Client: The target is Type III effector Maj: MAAIEKQYLYTPKAFSCGKVASPADKNQGSAKLFSFAKLNKLSKDTTLQCFGRYYREDVLKNPSGADHGNIRNFMEFGWDGVSFPDGLALKEK

The starting antibody Fv is: VH: EVKLEESGGGLVQPGGSLKLSCAASGFTASYGYASWVRQTPDKRLELVAATVRYINKNYYPDSVKGRFTISRDRAKNTLYLQMSSLKSEDTAMYYCTRLSYEGDTPKIYWGQGTLVTVSA VL: DIVMTQSQKFMSTSVGDRVTVTCKASQNIRSELAWYQQKPGQSPKGLIYSASNRLSGVPDRFIGSGSGTDFTLTISNVQSGDLAEYFCQQNYEQHTTFGAGTKLELK

Consultant: All structures and binding effects here are computed predictions, with no experimental measurements behind them.

Client: Numbering sequentially along the heavy chain (HC) and light chain (LC), the first mutant carries HC Y31R, HC D104W, LC R30L and LC S31N. How does it fare?

Consultant: It is predicted to destabilize the complex, so the starting design remains the incumbent. There, HC D104 in CDR-H3 forms a salt bridge with target K38, while LC R30 and LC S31 in CDR-L1 hydrogen-bond to the target's E76 backbone and D80, respectively. Tryptophan cannot keep that salt bridge, but the mutant has no reliable pose, and no single replacement can be blamed.

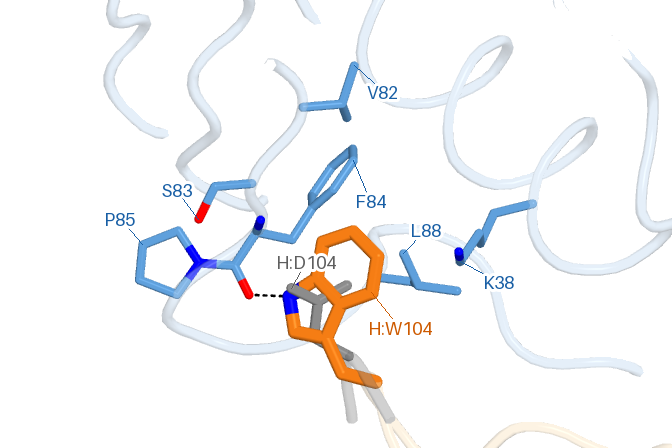
HC D104W is shown near target K38 and F84, with the old side chain gray, the new one orange and target residues blue. Dashes in these pictures mark polar contacts in a single prediction; only those that persist from model to model count as bonds in the text.

Client: What about HC V52T, HC R53D and LC Q94D?

Consultant: These are predicted to stabilize the complex greatly, and this mutant becomes the incumbent. In CDR-H2, HC R53 has no steady partner, whereas HC D53 lies against target Q7 and F36, hydrogen-bonds to Y8 and uses its backbone to bond to N40. HC T52 keeps valine's contact with target N40 but loses L42. In CDR-L3, LC D94 retains hydrogen bonds to target S43 and T46 while giving up the K41 backbone. Short hydrogen-bond acceptors plausibly suit these hydroxyl-bearing patches, though the replacements share the credit.

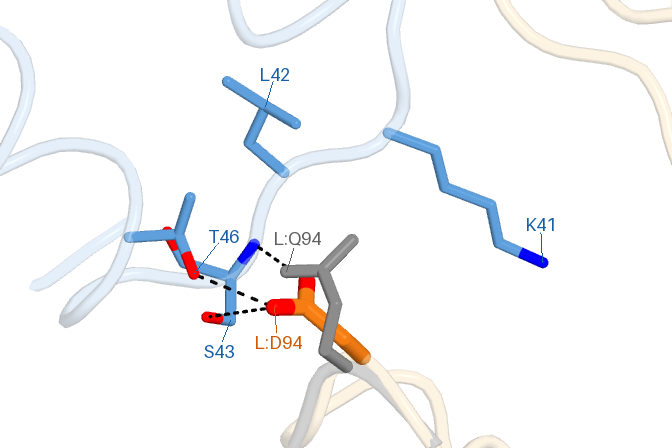
LC Q94D is shown with target K41, L42, S43 and T46.

Client: How do HC A29L, HC Y31D, HC Y101N and LC R30Q compare with that?

Consultant: The prediction is a strongly destabilized complex, with no trustworthy pose. In the incumbent, HC Y31 rests on target Q7, Y8 and E92, and HC Y101 on target K38, L39 and L88. Exchanging both rings for small polar groups probably sacrifices packing. Removing the charge of LC R30 near target K44 is not enough to rescue the combination.

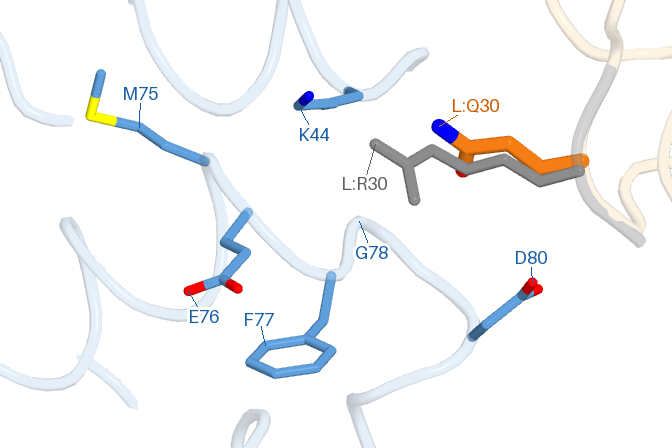
LC R30Q is overlaid on the incumbent's pose near target K44, E76 and F77.

Client: What happens with HC G32A, HC T52V and HC D104E?

Consultant: Together they are predicted to destabilize the complex severely. The incumbent's HC G32 backbone bonds to target Y8, HC T52 touches target N40, and HC D104 engages target K38 and F84. Glutamate preserves charge but adds length, alanine adds a methyl, and valine removes a hydroxyl. With the new arrangement uncertain, the contacts do not explain why such modest changes cost so much.

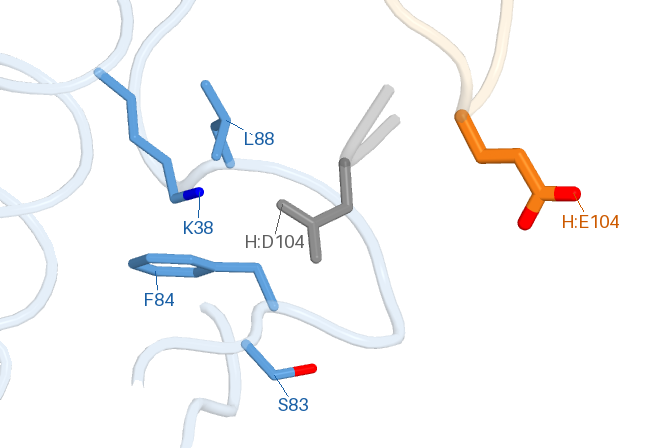
HC D104E is placed on the incumbent's pose beside target K38 and F84.

Client: And HC Y54P with HC Y101W?

Consultant: This pair is also predicted to destabilize the complex greatly. HC Y54 in CDR-H2 covers a largely nonpolar target patch of F36, L42, T46 and C50. Proline has less reach and constrains the backbone, while tryptophan needs more room than HC Y101. Either could spoil the fit, but no dependable pose emerges.

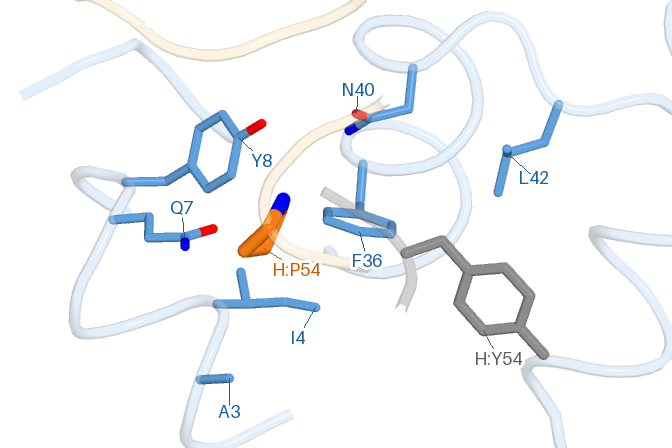
HC Y54P is superimposed on the incumbent's pose near target F36 and L42.

Client: What comes of HC G32A, HC Y101M, LC R30I and LC N91S?

Consultant: A large destabilization is predicted, and the new contacts are uncertain. Methionine remains hydrophobic but lacks the flat ring of HC Y101. LC N91 in CDR-L3 touches and hydrogen-bonds to target K41, which the shorter serine may fail to reach. Both explanations are inferences from the incumbent.

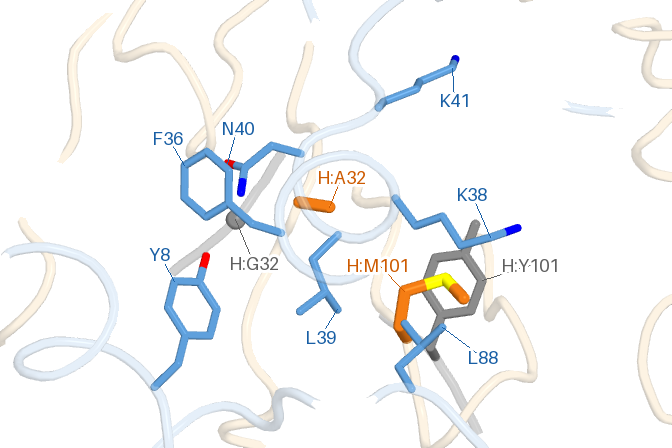
HC Y101M and HC G32A are laid onto the incumbent's pose with target Y8, K38, L39 and L88.

Client: Suppose the replacements are HC D53L and LC T96S.

Consultant: They are predicted to destabilize the complex sharply, leaving no clear pose. LC T96 only grazes target K41, so suspicion falls more on losing HC D53. Leucine has a similar branched shape but cannot supply the side-chain hydrogen bond to target Y8.

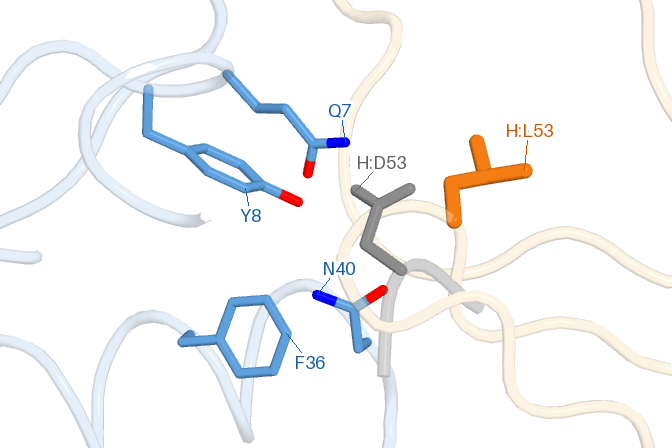
HC D53L is overlaid on the incumbent's pose among target Q7, Y8, F36 and N40.

Client: How does the mutant with HC Y54V and HC Y101V do?

Consultant: Its complex is predicted to be far less stable. Valine is nonpolar but short, and probably cannot span the surfaces these tyrosines cover, around target F36 and L42 for one and L39 and L88 for the other. Its own contacts cannot be assigned reliably.

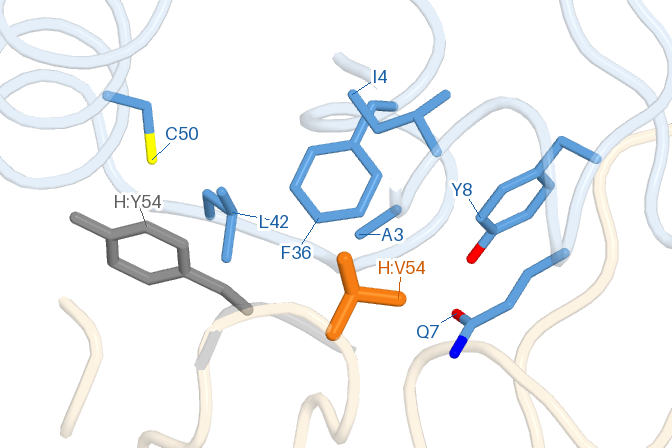
HC Y54V is shown with target F36, L42 and C50.

Client: What is the effect of HC Y33W and LC R30F?

Consultant: They are predicted to destabilize the complex heavily. HC Y33 in CDR-H1 sits against target N40 and K41 and shares a backbone hydrogen bond with L39, a fit that a larger ring might disturb. Phenylalanine also cannot reproduce the bond from LC R30 to the target's E76 backbone. Without a credible pose, the cause stays open.

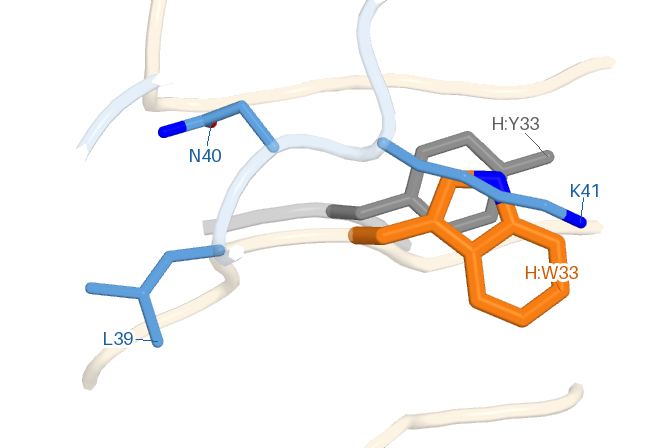
HC Y33W is set on the incumbent's pose beside target L39, N40 and K41.

Client: And HC S30H, HC D104N and HC T105I?

Consultant: Predicted stability is essentially unchanged, so the incumbent stays. HC N104 loses the salt bridge to target K38 but still touches F84 and bonds to its backbone. HC positions 30 and 105 make no lasting contact before or after, while HC G103 gains a backbone bond with target L88. The salt bridge thus seems dispensable here, perhaps because the new bond compensates.

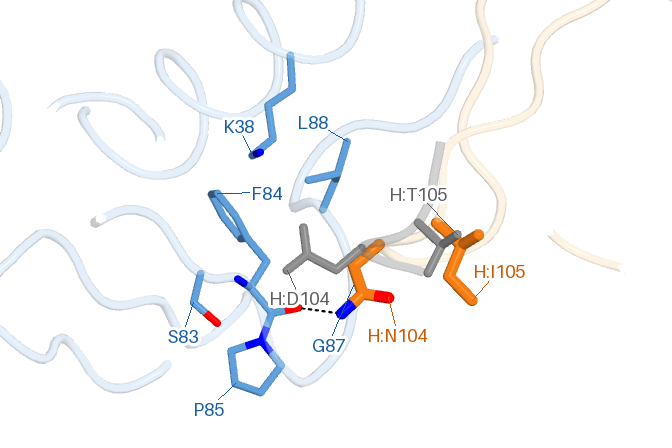
HC D104N and HC T105I appear with target K38, F84 and L88.

Client: What follows from HC G103L, HC D104F, LC S31L and LC Y92S?

Consultant: This set is predicted to destabilize the complex substantially, and its placement is unresolved. Phenylalanine and leucine cannot make the side-chain hydrogen bonds that HC D104 and LC S31 offer to target F84 and D80. Bulk at HC G103, which skims target G87 and L88, may also crowd the loop.

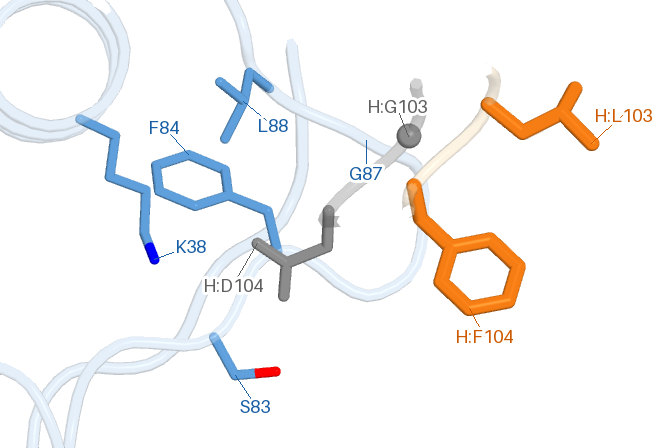
HC D104F and HC G103L are mapped onto the incumbent's pose near target K38, F84, G87 and L88.

Client: How about HC D53R, HC K57L and LC R30Y?

Consultant: The mutant is predicted to destabilize the complex. HC R53 hydrogen-bonds to target Q7 instead of Y8 and lacks aspartate's contact with F36. Nearby, HC G32 loses its bond to target Y8, and HC Y54 loses target L42 and T46. HC position 57 stays peripheral. LC Y30 replaces a like-charge encounter with a hydrogen bond to target K44 and rests on F77, which looks helpful, but the losses around CDR-H2 may outweigh it.

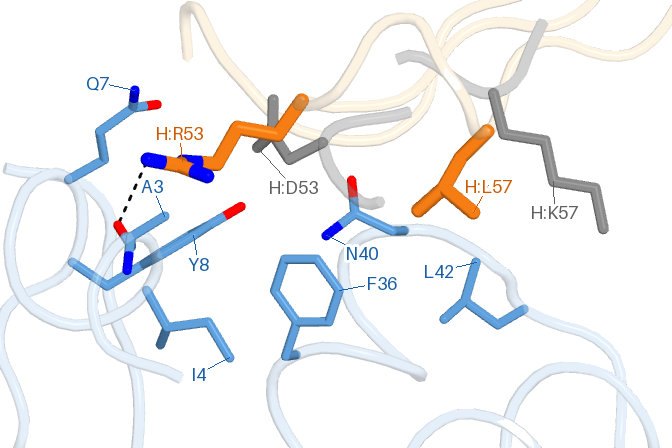
HC D53R and HC K57L are shown with target Q7, Y8, F36 and L42.

Client: What do HC A29G, HC S30H, HC Y31G and HC G32A do?

Consultant: They are predicted to stabilize the complex, and all carry forward into a new incumbent. Within CDR-H1, HC H30 takes over the packing of HC Y31 against target Q7, Y8 and E92, and adds a backbone bond with K93. The backbones of HC H30, HC G31 and HC A32 bond to target E92, and framework HC R74 reaches target Q7, although the loop's backbone bonds to target Y8 and L39 disappear.

Context appears to matter: HC S30H makes no steady contact in the earlier neutral mutant, and HC G32A occurs in strongly destabilized ones. The new glycines may give the loop room and flexibility to settle differently.

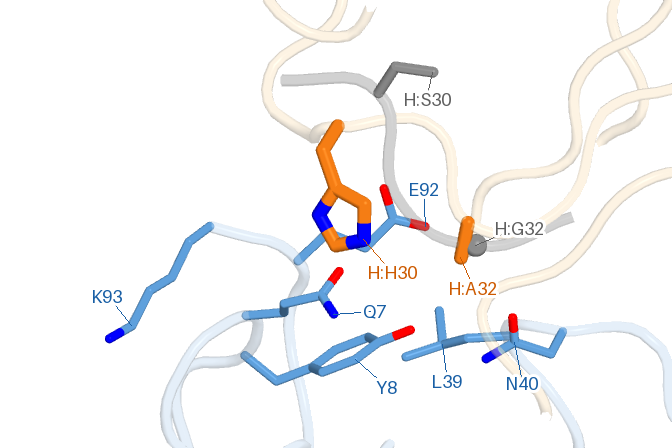
HC S30H and HC G32A appear among target Q7, Y8, E92 and K93.

Client: Where do HC A34M and HC I108V lead?

Consultant: To a predicted stabilization of the complex, making this mutant the incumbent. Neither position, in CDR-H1 and CDR-H3 respectively, holds a steady target contact before or after. HC A32 gains packing against target L39, while HC H30 and HC G31 lose their backbone bonds to target E92. An indirect effect on loop support is possible, but the contacts do not clearly explain the gain.

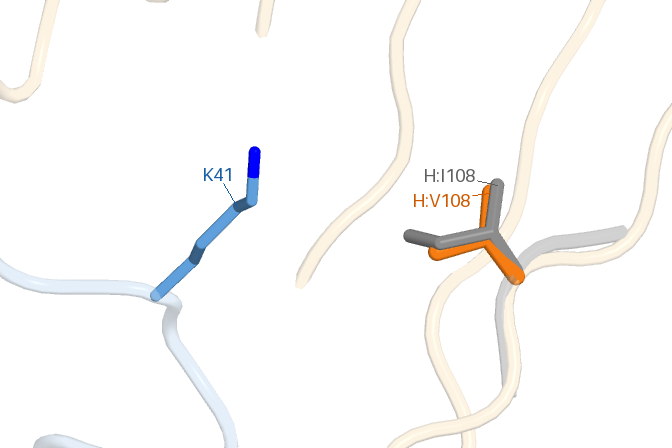
HC I108V is shown with target K41.

Client: What about HC G29N, HC A32F, HC Y54W and HC Y101K?

Consultant: These are predicted to destabilize the complex by a wide margin, with no convincing pose. Phenylalanine may not fit where HC A32 meets target L39 and E92, and tryptophan may overfill the site of HC Y54. Lysine in place of HC Y101 would trade ring packing for a positive charge near target K38.

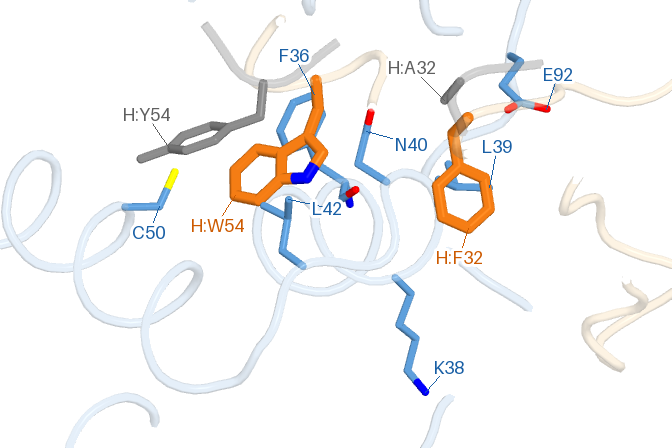
HC Y54W and HC A32F are overlaid on the incumbent's pose with target F36, L39, L42 and E92.

Client: And HC G31I, HC G103D and HC D104T?

Consultant: The combination is predicted to destabilize the complex, so the incumbent stands. HC T104 touches target F84 and G87 but loses both the K38 salt bridge and the F84 backbone bond. HC I31 and HC D103 remain as marginal as the glycines they replace. HC R98 gains a salt bridge with target E92, while HC R74 loses target Q7. Since asparagine keeps the bond to target F84 in the neutral mutant, that bond may matter more than the charge.

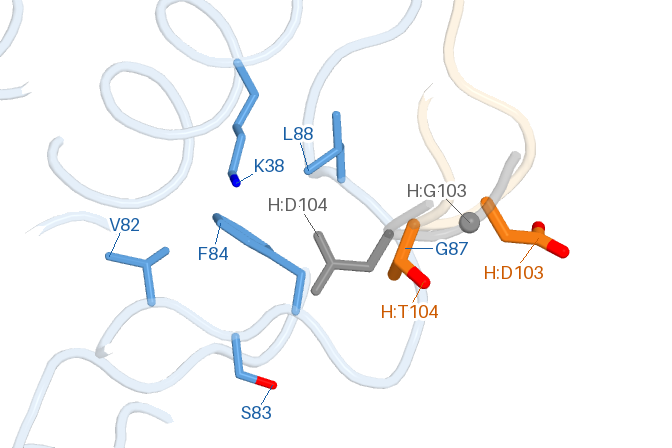
HC D104T and HC G103D are shown near target K38, F84, G87 and L88.

Client: Which design is best overall?

Consultant: The incumbent, carrying HC A29G, S30H, Y31G, G32A, A34M, V52T, R53D and I108V, plus LC Q94D. Its interface is confidently modelled, and its complex is predicted to be far more stable than the starting one. Its sequence is: VH: EVKLEESGGGLVQPGGSLKLSCAASGFTGHGAYMSWVRQTPDKRLELVAATTDYINKNYYPDSVKGRFTISRDRAKNTLYLQMSSLKSEDTAMYYCTRLSYEGDTPKVYWGQGTLVTVSA VL: DIVMTQSQKFMSTSVGDRVTVTCKASQNIRSELAWYQQKPGQSPKGLIYSASNRLSGVPDRFIGSGSGTDFTLTISNVQSGDLAEYFCQQNYEDHTTFGAGTKLELK

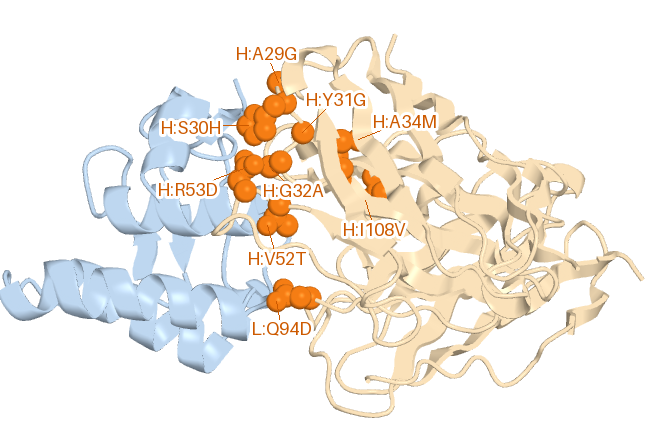
The whole final complex shows the target in pale blue and the binder in pale orange, with side chains that differ from the start as orange spheres.

Client: What does this target want from a binder?

Consultant: The predictions favor tyrosines on its packing surfaces: HC Y33 against target N40 and K41, HC Y54 over target F36 and L42, and HC Y101 against target K38, L39 and L88. They favor short polar groups around these: HC D53 for target Y8, LC D94 for target S43 and T46, LC N91 for target K41, LC S31 for target D80, and aspartate or asparagine at HC 104 for the target's F84 backbone. Near target E92, they prefer HC H30 with small neighbors, accompanied by HC M34 and HC V108 away from the contact surface.

They disfavor combinations that replace those tyrosines, put hydrophobic groups at the hydrogen-bonding positions, or add a bulky ring at HC 32. Because every mutant combines replacements, these preferences are inferences about residues working together.